The target is the TnpV protein from Coriobacteriia.

Target sequence: MAVLKQPYTGVRGMRYQFMLDNLPEKVAELKASGETESYLEQIETAYRNRISELTPGCMKSCGATPELRSSDLPSFIKKANSAEAMATEIAIKEIIEAM

Starting binder: SLLEKRLSKTDDPRLDMALIKLINALEAAKDPKNGEKVFEIPRDAYYLAGANGNAKELAREAVDELSKIMSEEDAEDLRRRVEAVIN

Every structure and binding outcome here is a computed prediction, not a measurement.

## Trial 1: P13M+D16V

Is P13M+D16V harmful or helpful? Harmful, apparently: predicted binding falls far below the baseline, which for now is the starting binder.

On the binder's second helix, P13 rests against the target's P56 and M59, while D16 touches the target's F76 and forms a salt bridge with its R69. Valine cannot supply that charge, which may matter, but the variant has no reliable modelled pose to inspect.

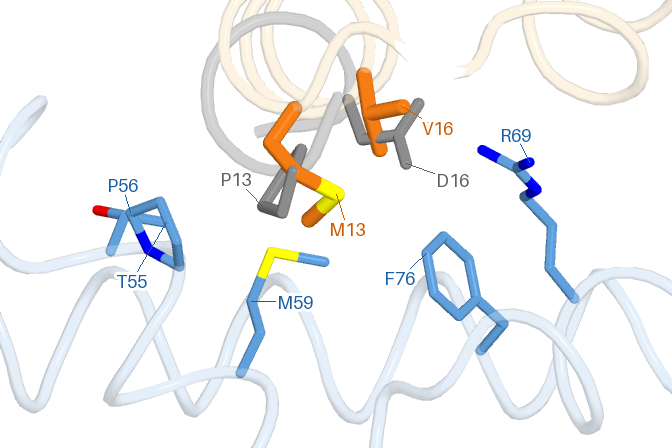
P13M+D16V near target T55, P56, M59, R69 and F76, with old side chains gray, new ones orange and target residues blue. In every panel, a dashed line is a polar contact in that particular model; the text goes by what most predictions agree on, which may be fewer bonds.

## Trial 2: T10S+I20V

What is the net effect of T10S+I20V? A large gain in predicted binding, and this variant becomes the baseline.

In the binder's loop, S10 keeps threonine's backbone hydrogen bond to target R69. On helix 2, the shorter V20 trades target F76 for A80 while still touching I77, and binder L7 now reaches F76. Trimming one carbon may let the surfaces fit more closely, though neither substitution is tested alone.

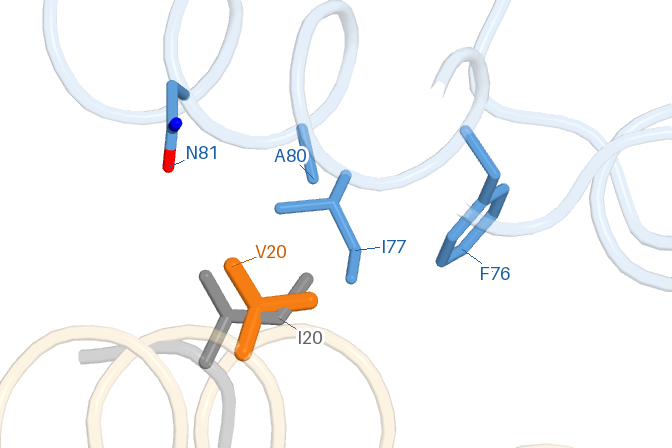
I20V beside target F76, I77, A80 and N81.

## Trial 3: S8Q+L48Y

Would dropping S8Q+L48Y mean missing a better binder? No, predicted binding declines sharply.

Binder S8, on helix 1, only grazes target R69, whereas Q8 hydrogen-bonds to its backbone. On helix 3, replacing L48 with tyrosine shifts contact from target S52 to I51. The bulky ring may cost more than the new bond provides.

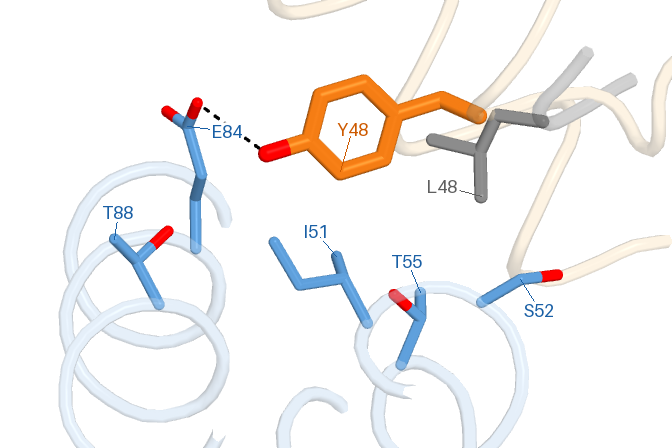
L48Y among target I51, S52, T55, E84 and T88.

## Trial 4: L7S+S10K

True or false: L7S+S10K would outperform the baseline. False, it is predicted to bind worse.

Binder L7 nestles against target R69, L73 and F76, and both L7 and S10 make backbone hydrogen bonds to R69. Neither replacement holds a lasting contact. New interactions elsewhere, including a salt bridge from binder E61 to target R69, apparently cannot compensate.

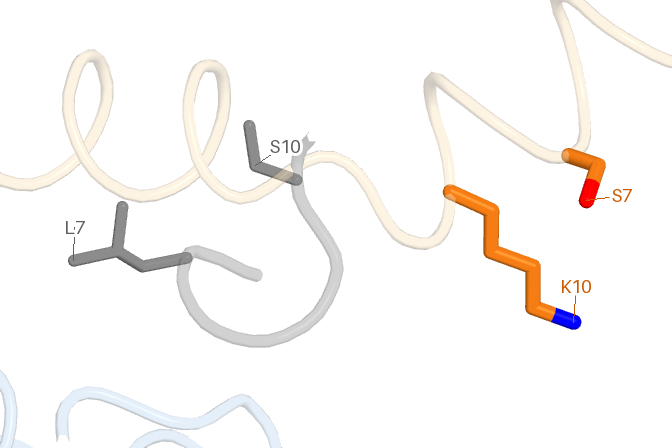
L7S+S10K, with the old binder laid onto the new pose.

## Trial 5: V38I+L48M

Does V38I+L48M help or harm? It harms predicted binding considerably.

Both positions lie on binder helix 3. Position 38 makes no lasting target contact with either side chain, while M48 loses leucine's contact with target S52. Flexible methionine may fit less well, although one lost contact hardly explains so large a drop.

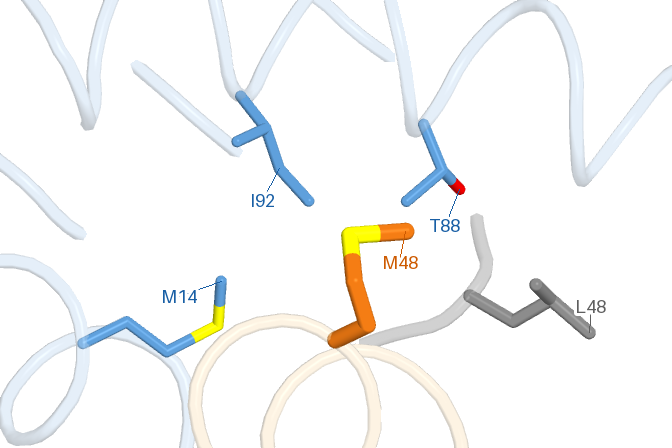
L48M with target M14, T88 and I92, the old binder laid onto the new pose.

## Trial 6: E4R+Y47K

What does E4R+Y47K do to binding overall? It brings a large predicted loss.

In the baseline, binder E4 leans on target L73, and binder Y47 lies against target R48. Lysine would put a positive charge beside that arginine, a plausible penalty, but the variant cannot be placed on the target with confidence.

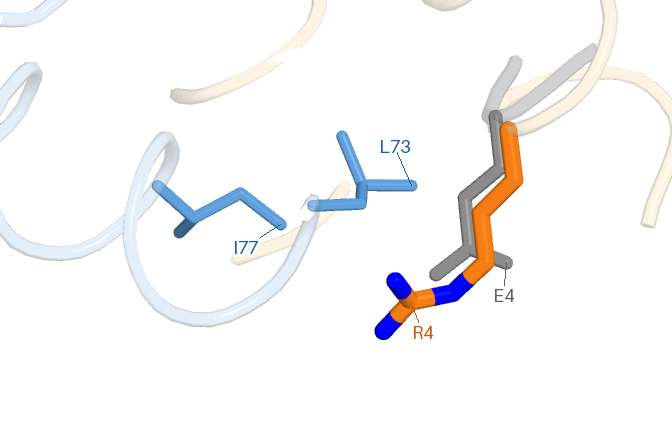
E4R near target L73 and I77.

## Trial 7: S10M+R43L

If we set S10M+R43L aside, do we lose a better binder? No, it is expected to bind far worse.

Binder M10 preserves the loop's backbone hydrogen bond to target R69. On helix 3, R43 only brushes target E44, and L43 has no stable partner. These small contact changes leave the decline unexplained.

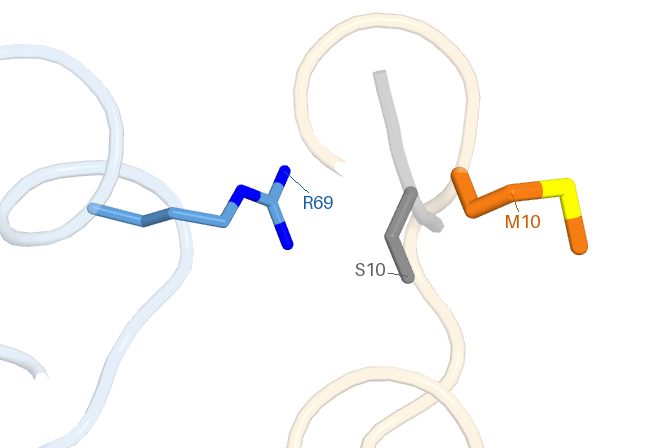
S10M beside target R69.

## Trial 8: V20I+N24W

True or false: V20I+N24W would beat the baseline. False, its predicted binding falls far short.

Restoring isoleucine moves binder position 20 from target A80 back to F76, which binder L7 no longer touches. One helical turn along, W24 loses asparagine's hydrogen bond to target N81. A salt bridge appears between binder D44 and target R48, but the added bulk on helix 2 may spoil the fit.

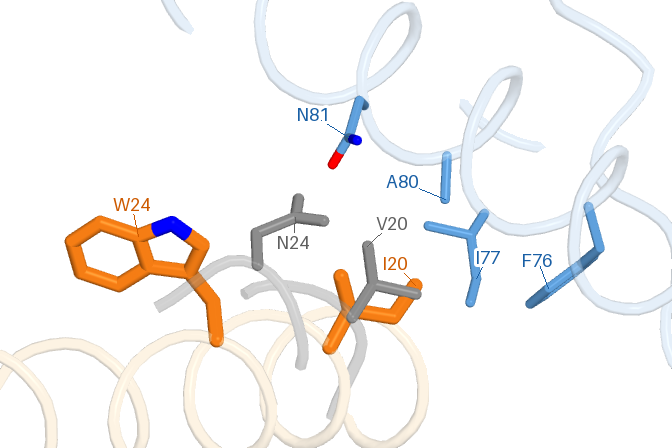
V20I+N24W with target F76, I77, A80 and N81.

## Trial 9: L7D+M17S

Is L7D+M17S helpful or harmful? Very harmful, according to the prediction.

Binder L7 covers target L73 and F76, while M17, on helix 2, spans target T55, M59, A80, A83 and E84. Short polar replacements would probably strip hydrophobic packing from both patches, though no dependable pose emerges to confirm it.

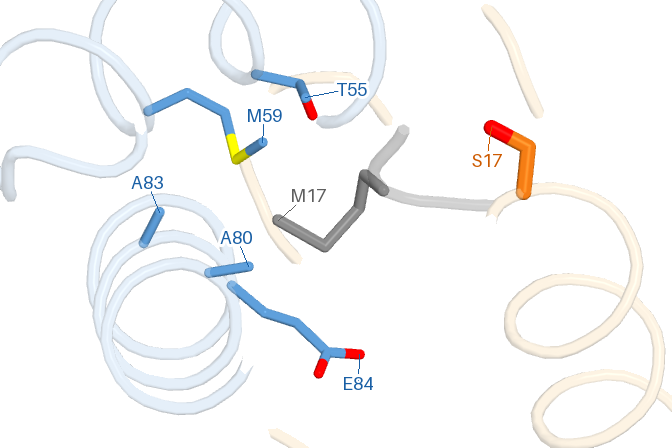
M17S with target T55, M59, A80, A83 and E84, the variant laid onto the earlier design's pose.

## Trial 10: L15E+I69V

What is the net result of L15E+I69V? A loss in modelled binding.

Binder positions 15, on helix 2, and 69, on helix 4, make no consistent target contact before or after, so the contacts offer no explanation. The substitutions might instead disturb the binder's own packing.

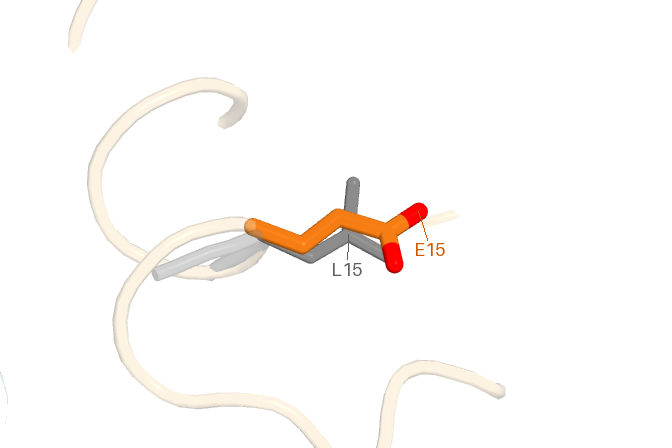
L15E, with no target residue close enough to draw.

## Trial 11: V20L+Y47R

Would skipping V20L+Y47R mean overlooking a better binder? No, computed binding is much weaker.

Binder V20 fits against target I77 and A80, where leucine may be too long. Replacing binder Y47 with arginine could also repel target R48. Both explanations are tentative because the variant's placement is uncertain.

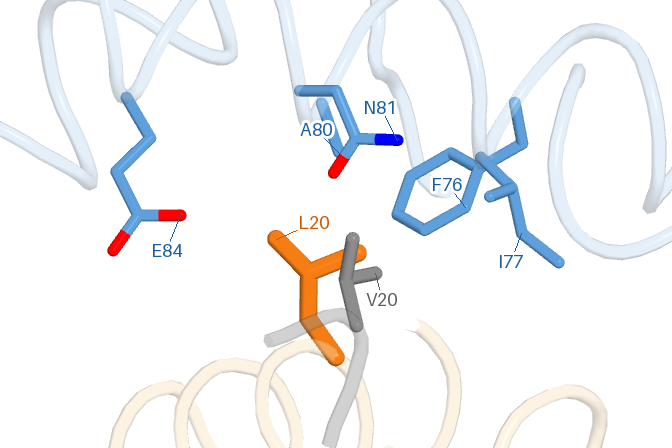
V20L near target F76, I77, A80, N81 and E84.

## Trial 12: R43V+A51K

True or false: R43V+A51K would bind better than the baseline. True, by prediction, and it becomes the new baseline.

Binder V43 settles against target R48, where R43 only skimmed target E44. In a binder loop, K51 hydrogen-bonds to target N49, whereas alanine had no lasting contact. Binder D44 also gains a salt bridge to target R48, although binder R14 loses its hydrogen bond to target S52. Removing a positive charge near R48 and adding a polar contact could both contribute.

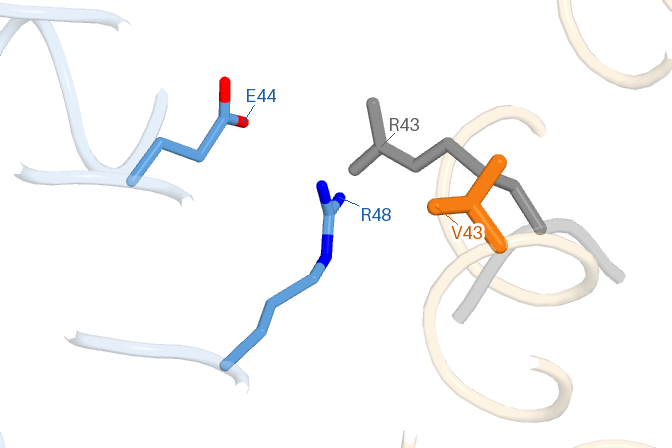
R43V beside target E44 and R48.

## Trial 13: E40K+L48G

Does E40K+L48G hurt or help? It hurts predicted binding badly.

On binder helix 3, E40 forms a salt bridge with target R48 despite sitting near target E44, and L48 now touches target T55. Reversing the charge would forfeit the bridge, while glycine removes packing and may loosen the helix. The variant yields no trustworthy pose.

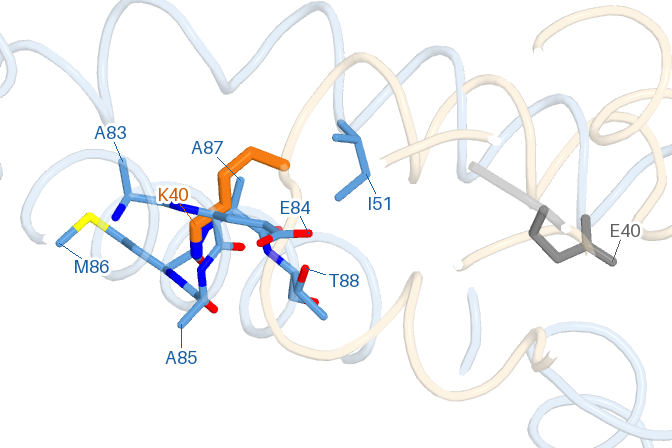
E40K with target I51 and A83 through T88, the variant laid onto the earlier design's pose.

## Trial 14: N24Y+Y47S

How does N24Y+Y47S change binding on balance? The model predicts a large loss.

Binder Y24 lies against target I77 and N81 but gives up the hydrogen bond to N81. Binder S47 still touches target R48, yet loses tyrosine's contact with N49 and backbone hydrogen bond to S52. New bonds from binder R14 to target S52 seem insufficient to make up the difference.

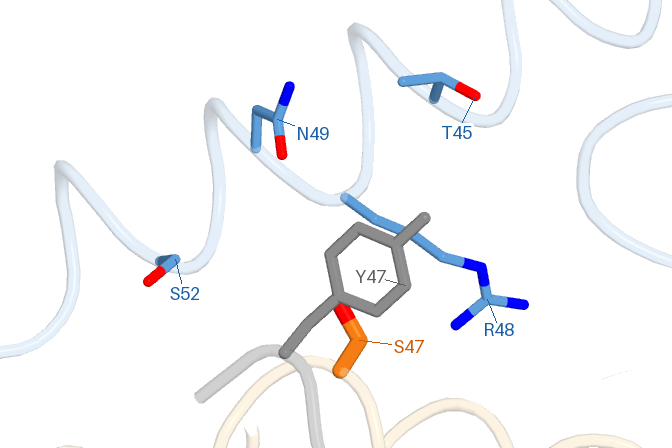
Y47S near target T45, R48, N49 and S52.

## Trial 15: S10W+D44W

Would leaving out S10W+D44W cost us a better binder? No, predicted binding drops steeply.

Binder S10 bonds to target R69 through the backbone, and binder D44 pairs with target R48. Tryptophan cannot replace that salt bridge and may crowd the loop, though the modelled complex is too uncertain to tell.

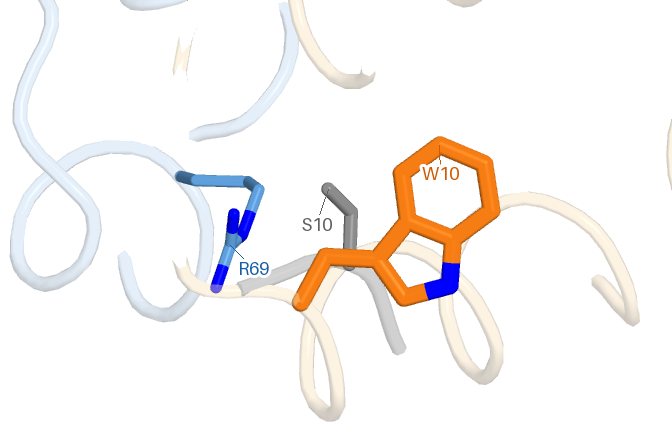
S10W beside target R69.

## Trial 16: E4Q+N24R

True or false: E4Q+N24R would improve on the baseline. False, it is expected to bind more weakly.

Binder R24 keeps the hydrogen bond to target N81 and adds a salt bridge to E84. On helix 1, however, Q4 loses glutamate's contact with target L73, and L7 slips off target F76. The lost packing may outweigh the new charge pair.

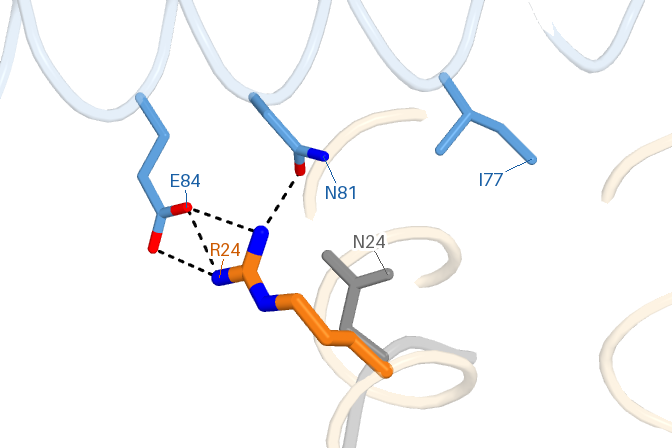
N24R with target I77, N81 and E84.

## Trial 17: D16E+Y47F

Is D16E+Y47F harmful or helpful? Neither, apparently: predicted binding is about the same, so the baseline stays.

Binder E16 retains the salt bridge to target R69 and the contact with F76. Binder F47 keeps tyrosine's contacts and adds target T45, suggesting that the ring matters more than the hydroxyl. Target R69 loses binder L7 but gains a salt bridge with binder D11.

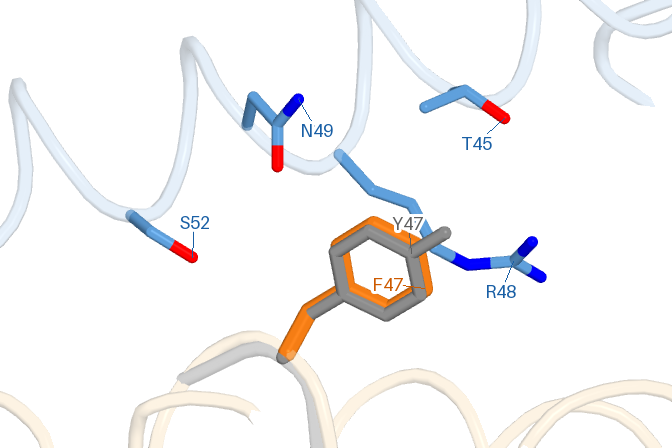
Y47F among target T45, R48, N49 and S52.

## What this target wants

The best design carries T10S+I20V+R43V+A51K. It is predicted to bind far better than the start, with a confidently modelled interface.

Final binder: SLLEKRLSKSDDPRLDMALVKLINALEAAKDPKNGEKVFEIPVDAYYLAGKNGNAKELAREAVDELSKIMSEEDAEDLRRRVEAVIN

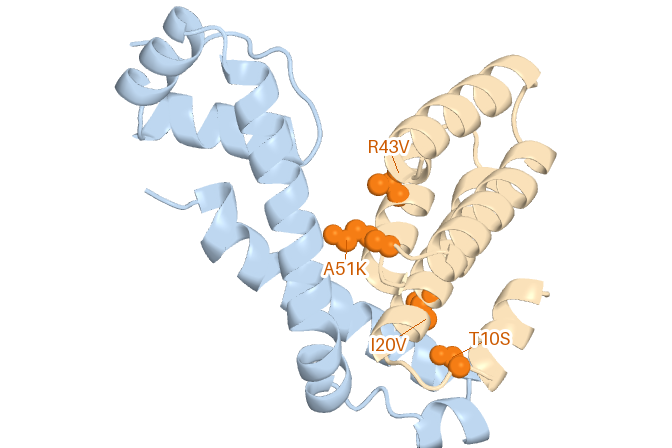
The final complex, with the target pale blue, the binder pale orange and side chains that differ from the start as orange spheres.

The predictions favor hydrophobic side chains at binder L7, M17 and V20, covering the target surface around M59, L73, F76, I77 and A80, with compact valine preferred at position 20. Acidic binder residues meet two target arginines: D16 pairs with R69, and E40 and D44 with R48. The favored binder also has a small S10, an uncharged V43, an aromatic ring at 47 and leucine at 48. Its N24 and K51 hydrogen-bond to target N81 and N49, and its K21 pairs with target E84.

The predictions disfavor short polar residues at binder positions 7 and 17, bulky ones at 10 and 24, positive charge at 47, and loss of the acids facing the target's arginines. Because every trial pairs two substitutions, each of these single-position preferences remains an inference.